Engineer: The target is an FHA domain-containing protein from the Terrabacteria group. The site spans strands and neighbouring loops, and the binder is a nanobody.

Target sequence: MSSKFGTDPIPALPPTSDLNHLTSNNARLCIISGPQAGITFRLDQIRLVVGRNSPPAVQVDIDLTPCELSSPPMISRRHAELQWVEGELQITDLSSKNGTWVDGEQLTSPAPGLPSAPKVLTTNSKIKFANLETQVVVDGD

Starting nanobody: EVQLVESGGGLVQAGGSLRLSCVASGITGPLDNMAWYRQPPGNERDWVATILRRERIYADSVKGRFTVSRDNAKNTLYLQMNSLEPEDTATYYCWDQKRKIWGQGTLVTVSS

The predicted pose of the binder on its target:
Amino acid sequence: MSSKFGTDPIPALPPTSDLNHLTSNNARLCIISGPQAGITFRLDQIRLVVGRNSPPAVQVDIDLTPCELSSPPMISRRHAELQWVEGELQITDLSSKNGTWVDGEQLTSPAPGLPSAPKVLTTNSKIKFANLETQVVVDGD
Amino acid sequence: EVQLVESGGGLVQAGGSLRLSCVASGITGPLDNMAWYRQPPGNERDWVATILRRERIYADSVKGRFTVSRDNAKNTLYLQMNSLEPEDTATYYCWDQKRKIWGQGTLVTVSS
């Protein structure tokens, strides 16, 4: 069966949910911009704090310190949190100074100093931590 | 000890093709989480492509023209570069993120 035309139905693309299903075993955060573009982080813990390490006082799970685009740094020490909840990857902004965006929409909190509502992430979600561009990718088995 | 050695660079006319190789000695198991970067003369290093277990991710500037691949039996990472442009002139480096090591680089010059 060559290229599908208007037949009923055109075969759908292969079910991407099986190949692109986002799990803690296959999800990565890929840095897209700046000096560390191309670097990936595994998203393989139930909770992952994203930010700038400042050991010993602040230790994050995803350290974006080398990824800063300019000086002074724009990424907060505890900037955001990624969490696996019932098989879904969710992101919360932890009242960061310069914000977190998902697919162009800024995560907002109900009050100053409080975390944002969680936002569900999917395969290829684009996340900005301040001005740093990143993307969720799936690396299947 | 792990070493990365790139080869395959050279002089090529615009519109041409080249295939770069990165031989990874001392690595056991499949090549994973590796990348190609390039440094144009007098400029900062730019990301080109990353290869994970199955996923391959490309910088926008090379999408559709470059393909990263690997041959685990030969411990070799490849970068197939097609439709080369003068702006692709750079030293190309192989990077292993797991081990945080760079190769020595291979020069690609694209003439108009």

Analyst: All structures and shifts in binding here are computed from modelled interfaces, not measured. Numbering runs sequentially along each chain, without an antibody scheme.

Engineer: The first round gives the binder aspartate in place of Asn33 in CDR1 and asparagine in place of Arg99 in CDR3. Asn33 only grazes target Arg28 and Thr40, and Arg99 has no lasting contact. What happens?

Analyst: The pair is predicted to bind far more tightly and becomes the best design so far. The pose shifts, and Asp33 forms salt bridges with target Arg28 and Arg42, while Asn99 stays unengaged. Charge pairing is the likely reason, though the two replacements are not separated.

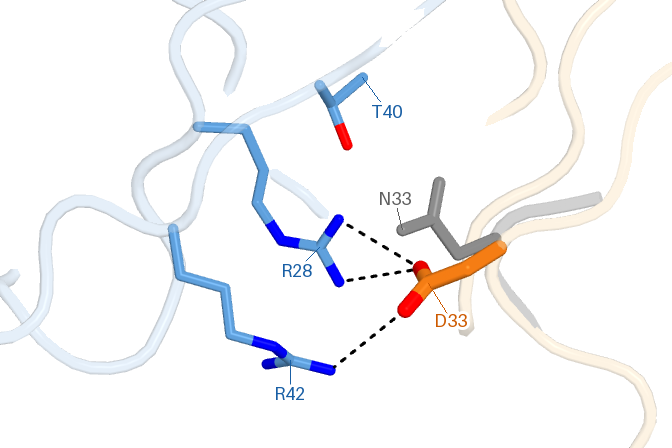
Aspartate in place of binder Asn33, with the old side chain gray, the new one orange, and target Arg28, Thr40 and Arg42 blue. The close-ups each come from a single predicted structure, whose polar contacts are dashed; the text follows the consensus of the predictions, so the two can differ.

Engineer: Building on that, what about phenylalanine in place of Leu52? This CDR2 leucine rests against target Arg28, Thr40 and Asp139.

Analyst: It is expected to reduce affinity sharply, so leucine stays. The variant cannot be placed reliably on the target. A rigid ring may fit poorly in a space that suits leucine.

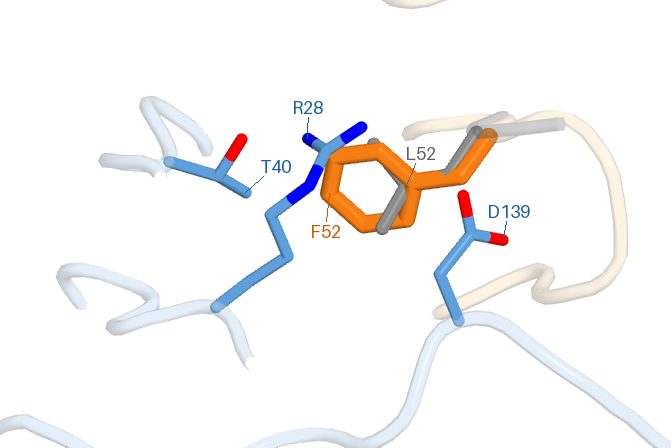
Phenylalanine in place of binder Leu52, with target Arg28, Thr40 and Asp139.

Engineer: And lysine in place of Leu52, with glutamate in place of its neighbour Arg53? The arginine hydrogen-bonds with target Asp139.

Analyst: That underperforms in silico and is dropped. The binder adopts a different pose, where Lys52 hydrogen-bonds to the backbone of target Thr40 and Glu53 forms salt bridges with target Arg28 and Arg42. These apparently do not make up for the original CDR2 contacts.

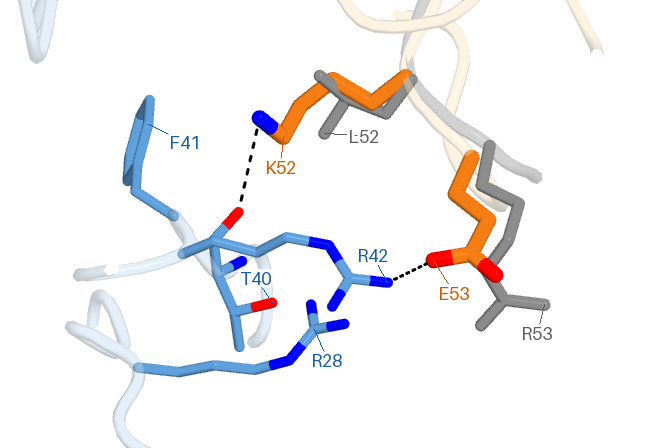
Lysine and glutamate in place of binder Leu52 and Arg53, with target Arg28, Thr40, Phe41 and Arg42.

Engineer: Next in CDR2 comes isoleucine in place of Leu52, with glutamine in place of Glu55. The glutamate lies against target Asp139 and bonds to it through its own backbone.

Analyst: This is predicted to impair binding severely, with no dependable pose, and neither is kept. Isoleucine branches closer to the backbone than leucine, which could spoil the fit, but the glutamine may also contribute.

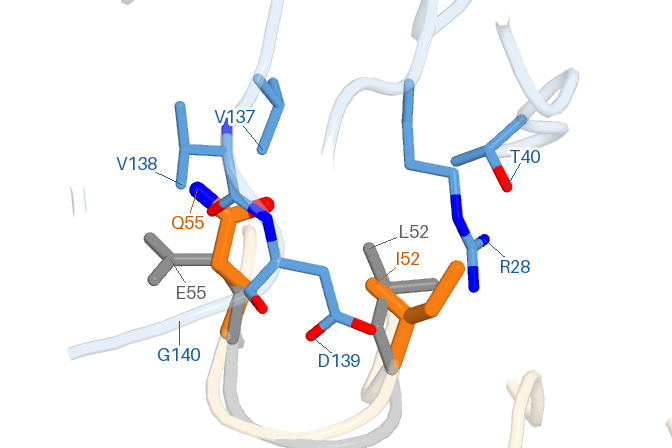
Isoleucine and glutamine in place of binder Leu52 and Glu55, with target Arg28, Thr40 and Val137 through Gly140.

Engineer: What about tyrosine in place of Leu52 and valine in place of Ile57? That CDR2 isoleucine sits against target Cys30 and Val137.

Analyst: The variant is predicted to bind far more weakly and is set aside. Its placement is uncertain. Tyrosine may crowd the interface, or the shorter valine may cover the hydrophobic patch less well.

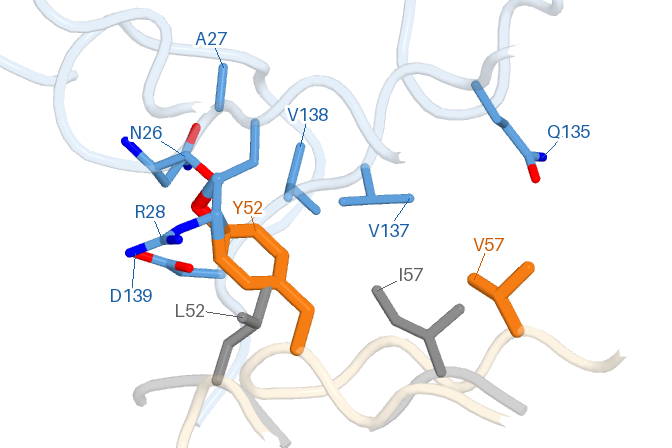
Tyrosine and valine in place of binder Leu52 and Ile57, with target residues including Arg28, Val137 and Asp139.

Engineer: In CDR3, Gln97 touches target Ile39 and hydrogen-bonds to the backbone of target Thr40. How does valine in place of Gln97 fare?

Analyst: It underperforms badly in silico, so glutamine remains. No trustworthy pose emerges, but valine is shorter and its side chain cannot hydrogen-bond, which plausibly costs the link to that strand.

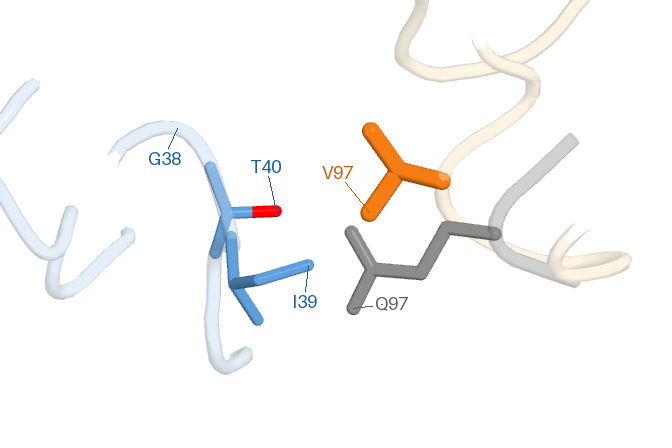
Valine in place of binder Gln97, with target Gly38, Ile39 and Thr40.

Engineer: Now the binder gets isoleucine in place of Leu52 and tyrosine in place of Arg54. This CDR2 arginine touches target Gly140, forms a salt bridge with Asp141 and bonds through its backbone to Asp139.

Analyst: Together they are expected to reduce affinity greatly, and both are discarded. Without a reliable pose, contacts cannot say why. Isoleucine appears in an earlier losing pair, making it a suspect, but it is not isolated.

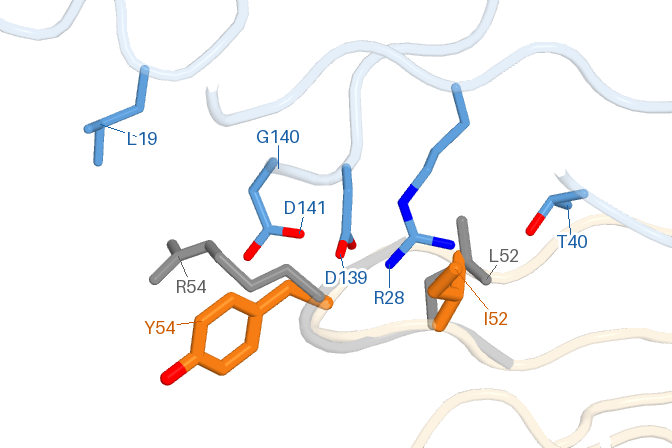
Isoleucine and tyrosine in place of binder Leu52 and Arg54, with target Arg28, Thr40 and Asp139 through Asp141.

Engineer: What does threonine in place of binder Glu55 do, where the glutamate contacts target Asp139?

Analyst: It is predicted to improve binding and joins the best design so far. Thr55 keeps the backbone bond to target Asp139 and adds a hydrogen bond to the backbone of target Val138, although binder Asp33 loses its bridge to target Arg42. The new bond probably helps, as may removing a negative charge beside the target's acidic end.

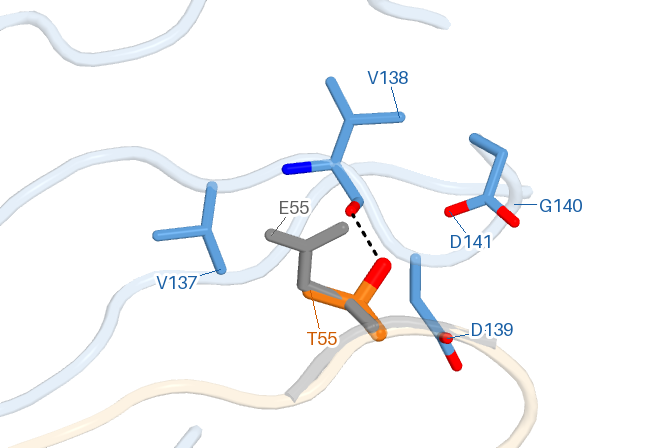
Threonine in place of binder Glu55, with target Val137 through Asp141.

Engineer: And aspartate in place of Pro30, a CDR1 residue with no consistent target contact?

Analyst: Predicted binding is essentially unchanged, so proline stays. The aspartate finds no steady partner either, suggesting that this position lies outside the interface.

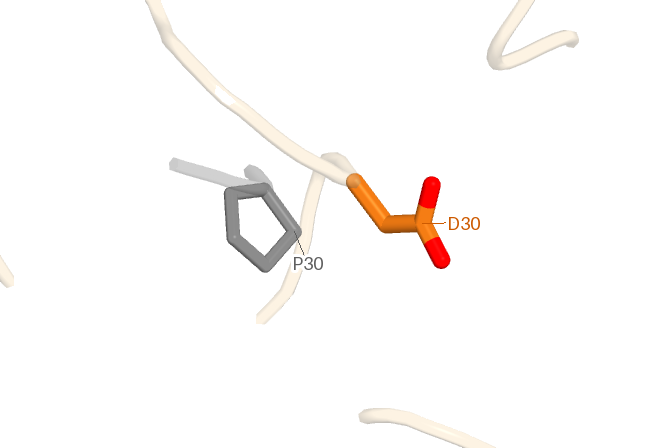
Aspartate in place of binder Pro30, with no target residue near enough to draw.

Engineer: Then come asparagine in place of binder Asp33 and lysine in place of binder Gln97. The aspartate currently pairs with target Arg28, while the glutamine meets target Ile39 and Thr40.

Analyst: This variant is predicted to bind much more weakly and is not kept. Its pose is unresolved. Removing a negative charge and adding a positive one near the target's arginines could both hurt, as could losing glutamine's hydrogen bond.

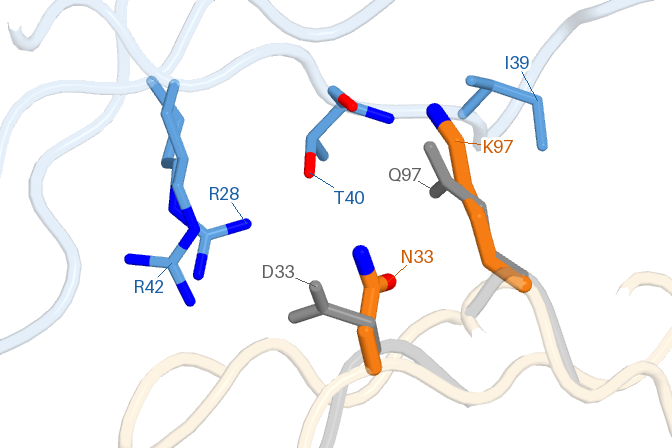
Asparagine and lysine in place of binder Asp33 and Gln97, with target Arg28, Ile39, Thr40 and Arg42.

Engineer: How about arginine in place of binder Leu52, which still lies against target Arg28, Thr40 and Asp139?

Analyst: That is expected to reduce affinity steeply, and leucine is retained. There is no credible pose to inspect. A long, charged side chain may be a poor fit here, especially beside target Arg28.

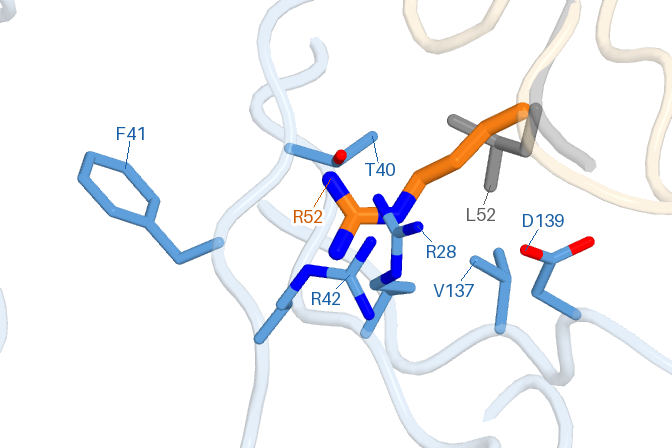
Arginine in place of binder Leu52, with target residues including Arg28, Thr40, Arg42 and Asp139.

Engineer: What of lysine in place of binder Leu52, with alanine in place of binder Gln97? Both old residues contact target Thr40, among others.

Analyst: The pair underperforms by a wide margin in silico and is dropped. No placement is convincing. Lysine may disturb the packing, and alanine lacks glutamine's reach and amide, but their shares of the loss are unknown.

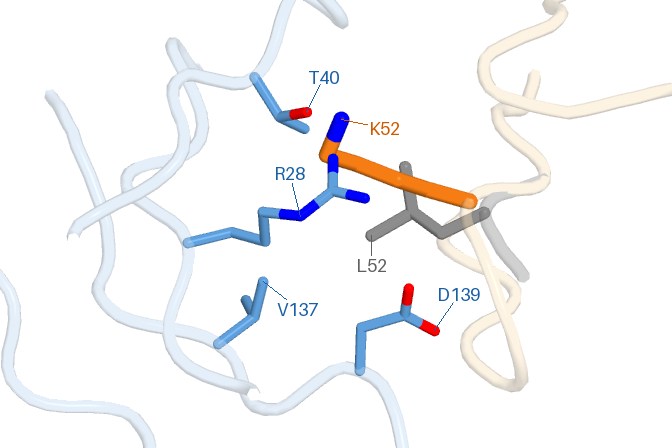
Lysine in place of binder Leu52, with target Arg28, Thr40, Val137 and Asp139.

Engineer: This round puts tyrosine in place of Arg54 and phenylalanine in place of Tyr58, both in CDR2. Arg54 now touches target Gly140 and Asp141 and keeps its backbone bond to Asp139. Tyr58 has no stable contact.

Analyst: The combination is expected to enhance affinity, and both enter the best design so far. Tyr54 preserves the backbone bond and lies along target Asp139, Gly140 and Asp141, while binder Leu52 loses touch with target Thr40. The ring's broad surface may explain the gain. Phe58 makes no steady contact, but an indirect contribution remains possible.

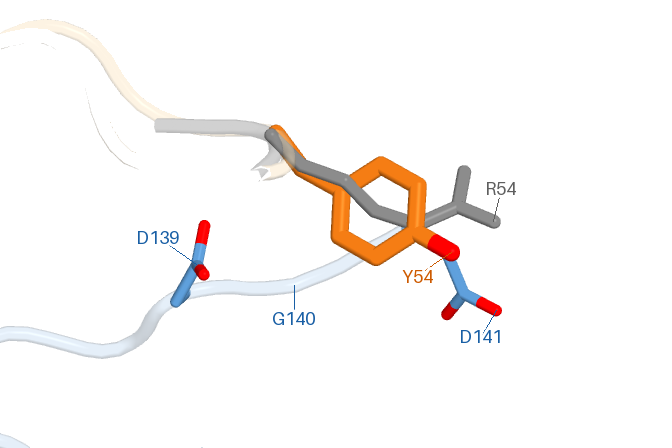
Tyrosine in place of binder Arg54, with target Asp139, Gly140 and Asp141.

Engineer: What follows from asparagine in place of binder Asp33 and methionine in place of that new Tyr54? Going in, Asp33 again bridges both target Arg28 and Arg42.

Analyst: They are predicted to impair binding heavily, so neither carries forward. Asn33 merely brushes target Thr40. Met54 keeps the backbone bond but rests only against target Gly140, and binder Leu52 loses contact with target Arg28. Missing salt bridges and thinner packing probably both matter.

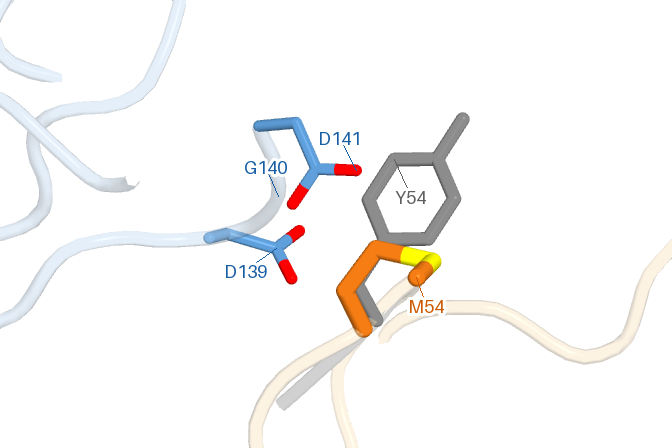
Methionine in place of binder Tyr54, with target Asp139, Gly140 and Asp141.

Engineer: And arginine in place of binder Tyr54, with serine in place of binder Thr55? The tyrosine covers target Asp139 through Asp141, and the threonine bonds to target Val138 and Asp139.

Analyst: That design is predicted to bind more weakly and is set aside. Arg54 contacts target Asp139 and Gly140 but not Asp141. Ser55 keeps threonine's bonds and adds one to the backbone of target Gly140, while binder Trp95 loses contact with target Ile39. The lost packing may outweigh the extra hydrogen bond.

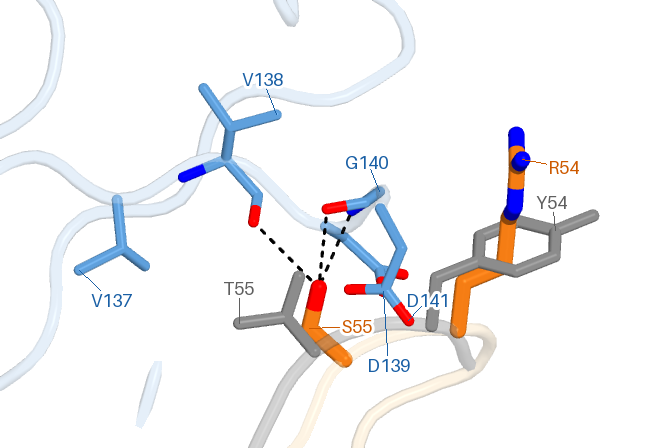
Arginine and serine in place of binder Tyr54 and Thr55, with target Val137 through Asp141.

Engineer: Which design comes out best overall?

Analyst: The one carrying Asp33, Tyr54, Thr55, Phe58 and Asn99. It is predicted to bind far more tightly than the starting nanobody, with a confidently modelled interface.

Its sequence: EVQLVESGGGLVQAGGSLRLSCVASGITGPLDDMAWYRQPPGNERDWVATILRYTRIFADSVKGRFTVSRDNAKNTLYLQMNSLEPEDTATYYCWDQKNKIWGQGTLVTVSS

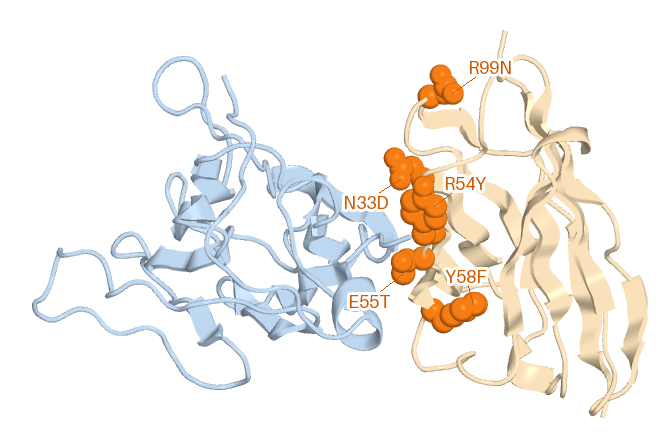
The whole final complex, with the target pale blue, the binder pale orange and side chains that differ from the start as orange spheres.

Engineer: So what does this target want from a binder?

Analyst: The predictions favor a negative charge at binder position 33, facing target Arg28 and Arg42. They also favor a CDR2 whose backbone at positions 53 to 55 bonds to target Asp139, with an aromatic ring at 54 and a small hydroxyl-bearing threonine at 55. The evidence for 33 and 54 comes from paired replacements, whereas threonine helps on its own.

They favor keeping leucine at binder position 52 and glutamine at 97, where it reaches the backbone of target Thr40. Around these, binder Ile57 covers target Cys30 and Val137, binder Trp47 and Trp95 supply hydrophobic packing, and binder Tyr37 and Thr50 bond to the backbones of target Ala37 and Gly38. None of those supporting residues is varied alone.

The predictions disfavor aromatic or positively charged side chains at binder position 52, and even isoleucine there appears only in losing pairs. They likewise argue against neutralizing Asp33 or giving up the amide of Gln97.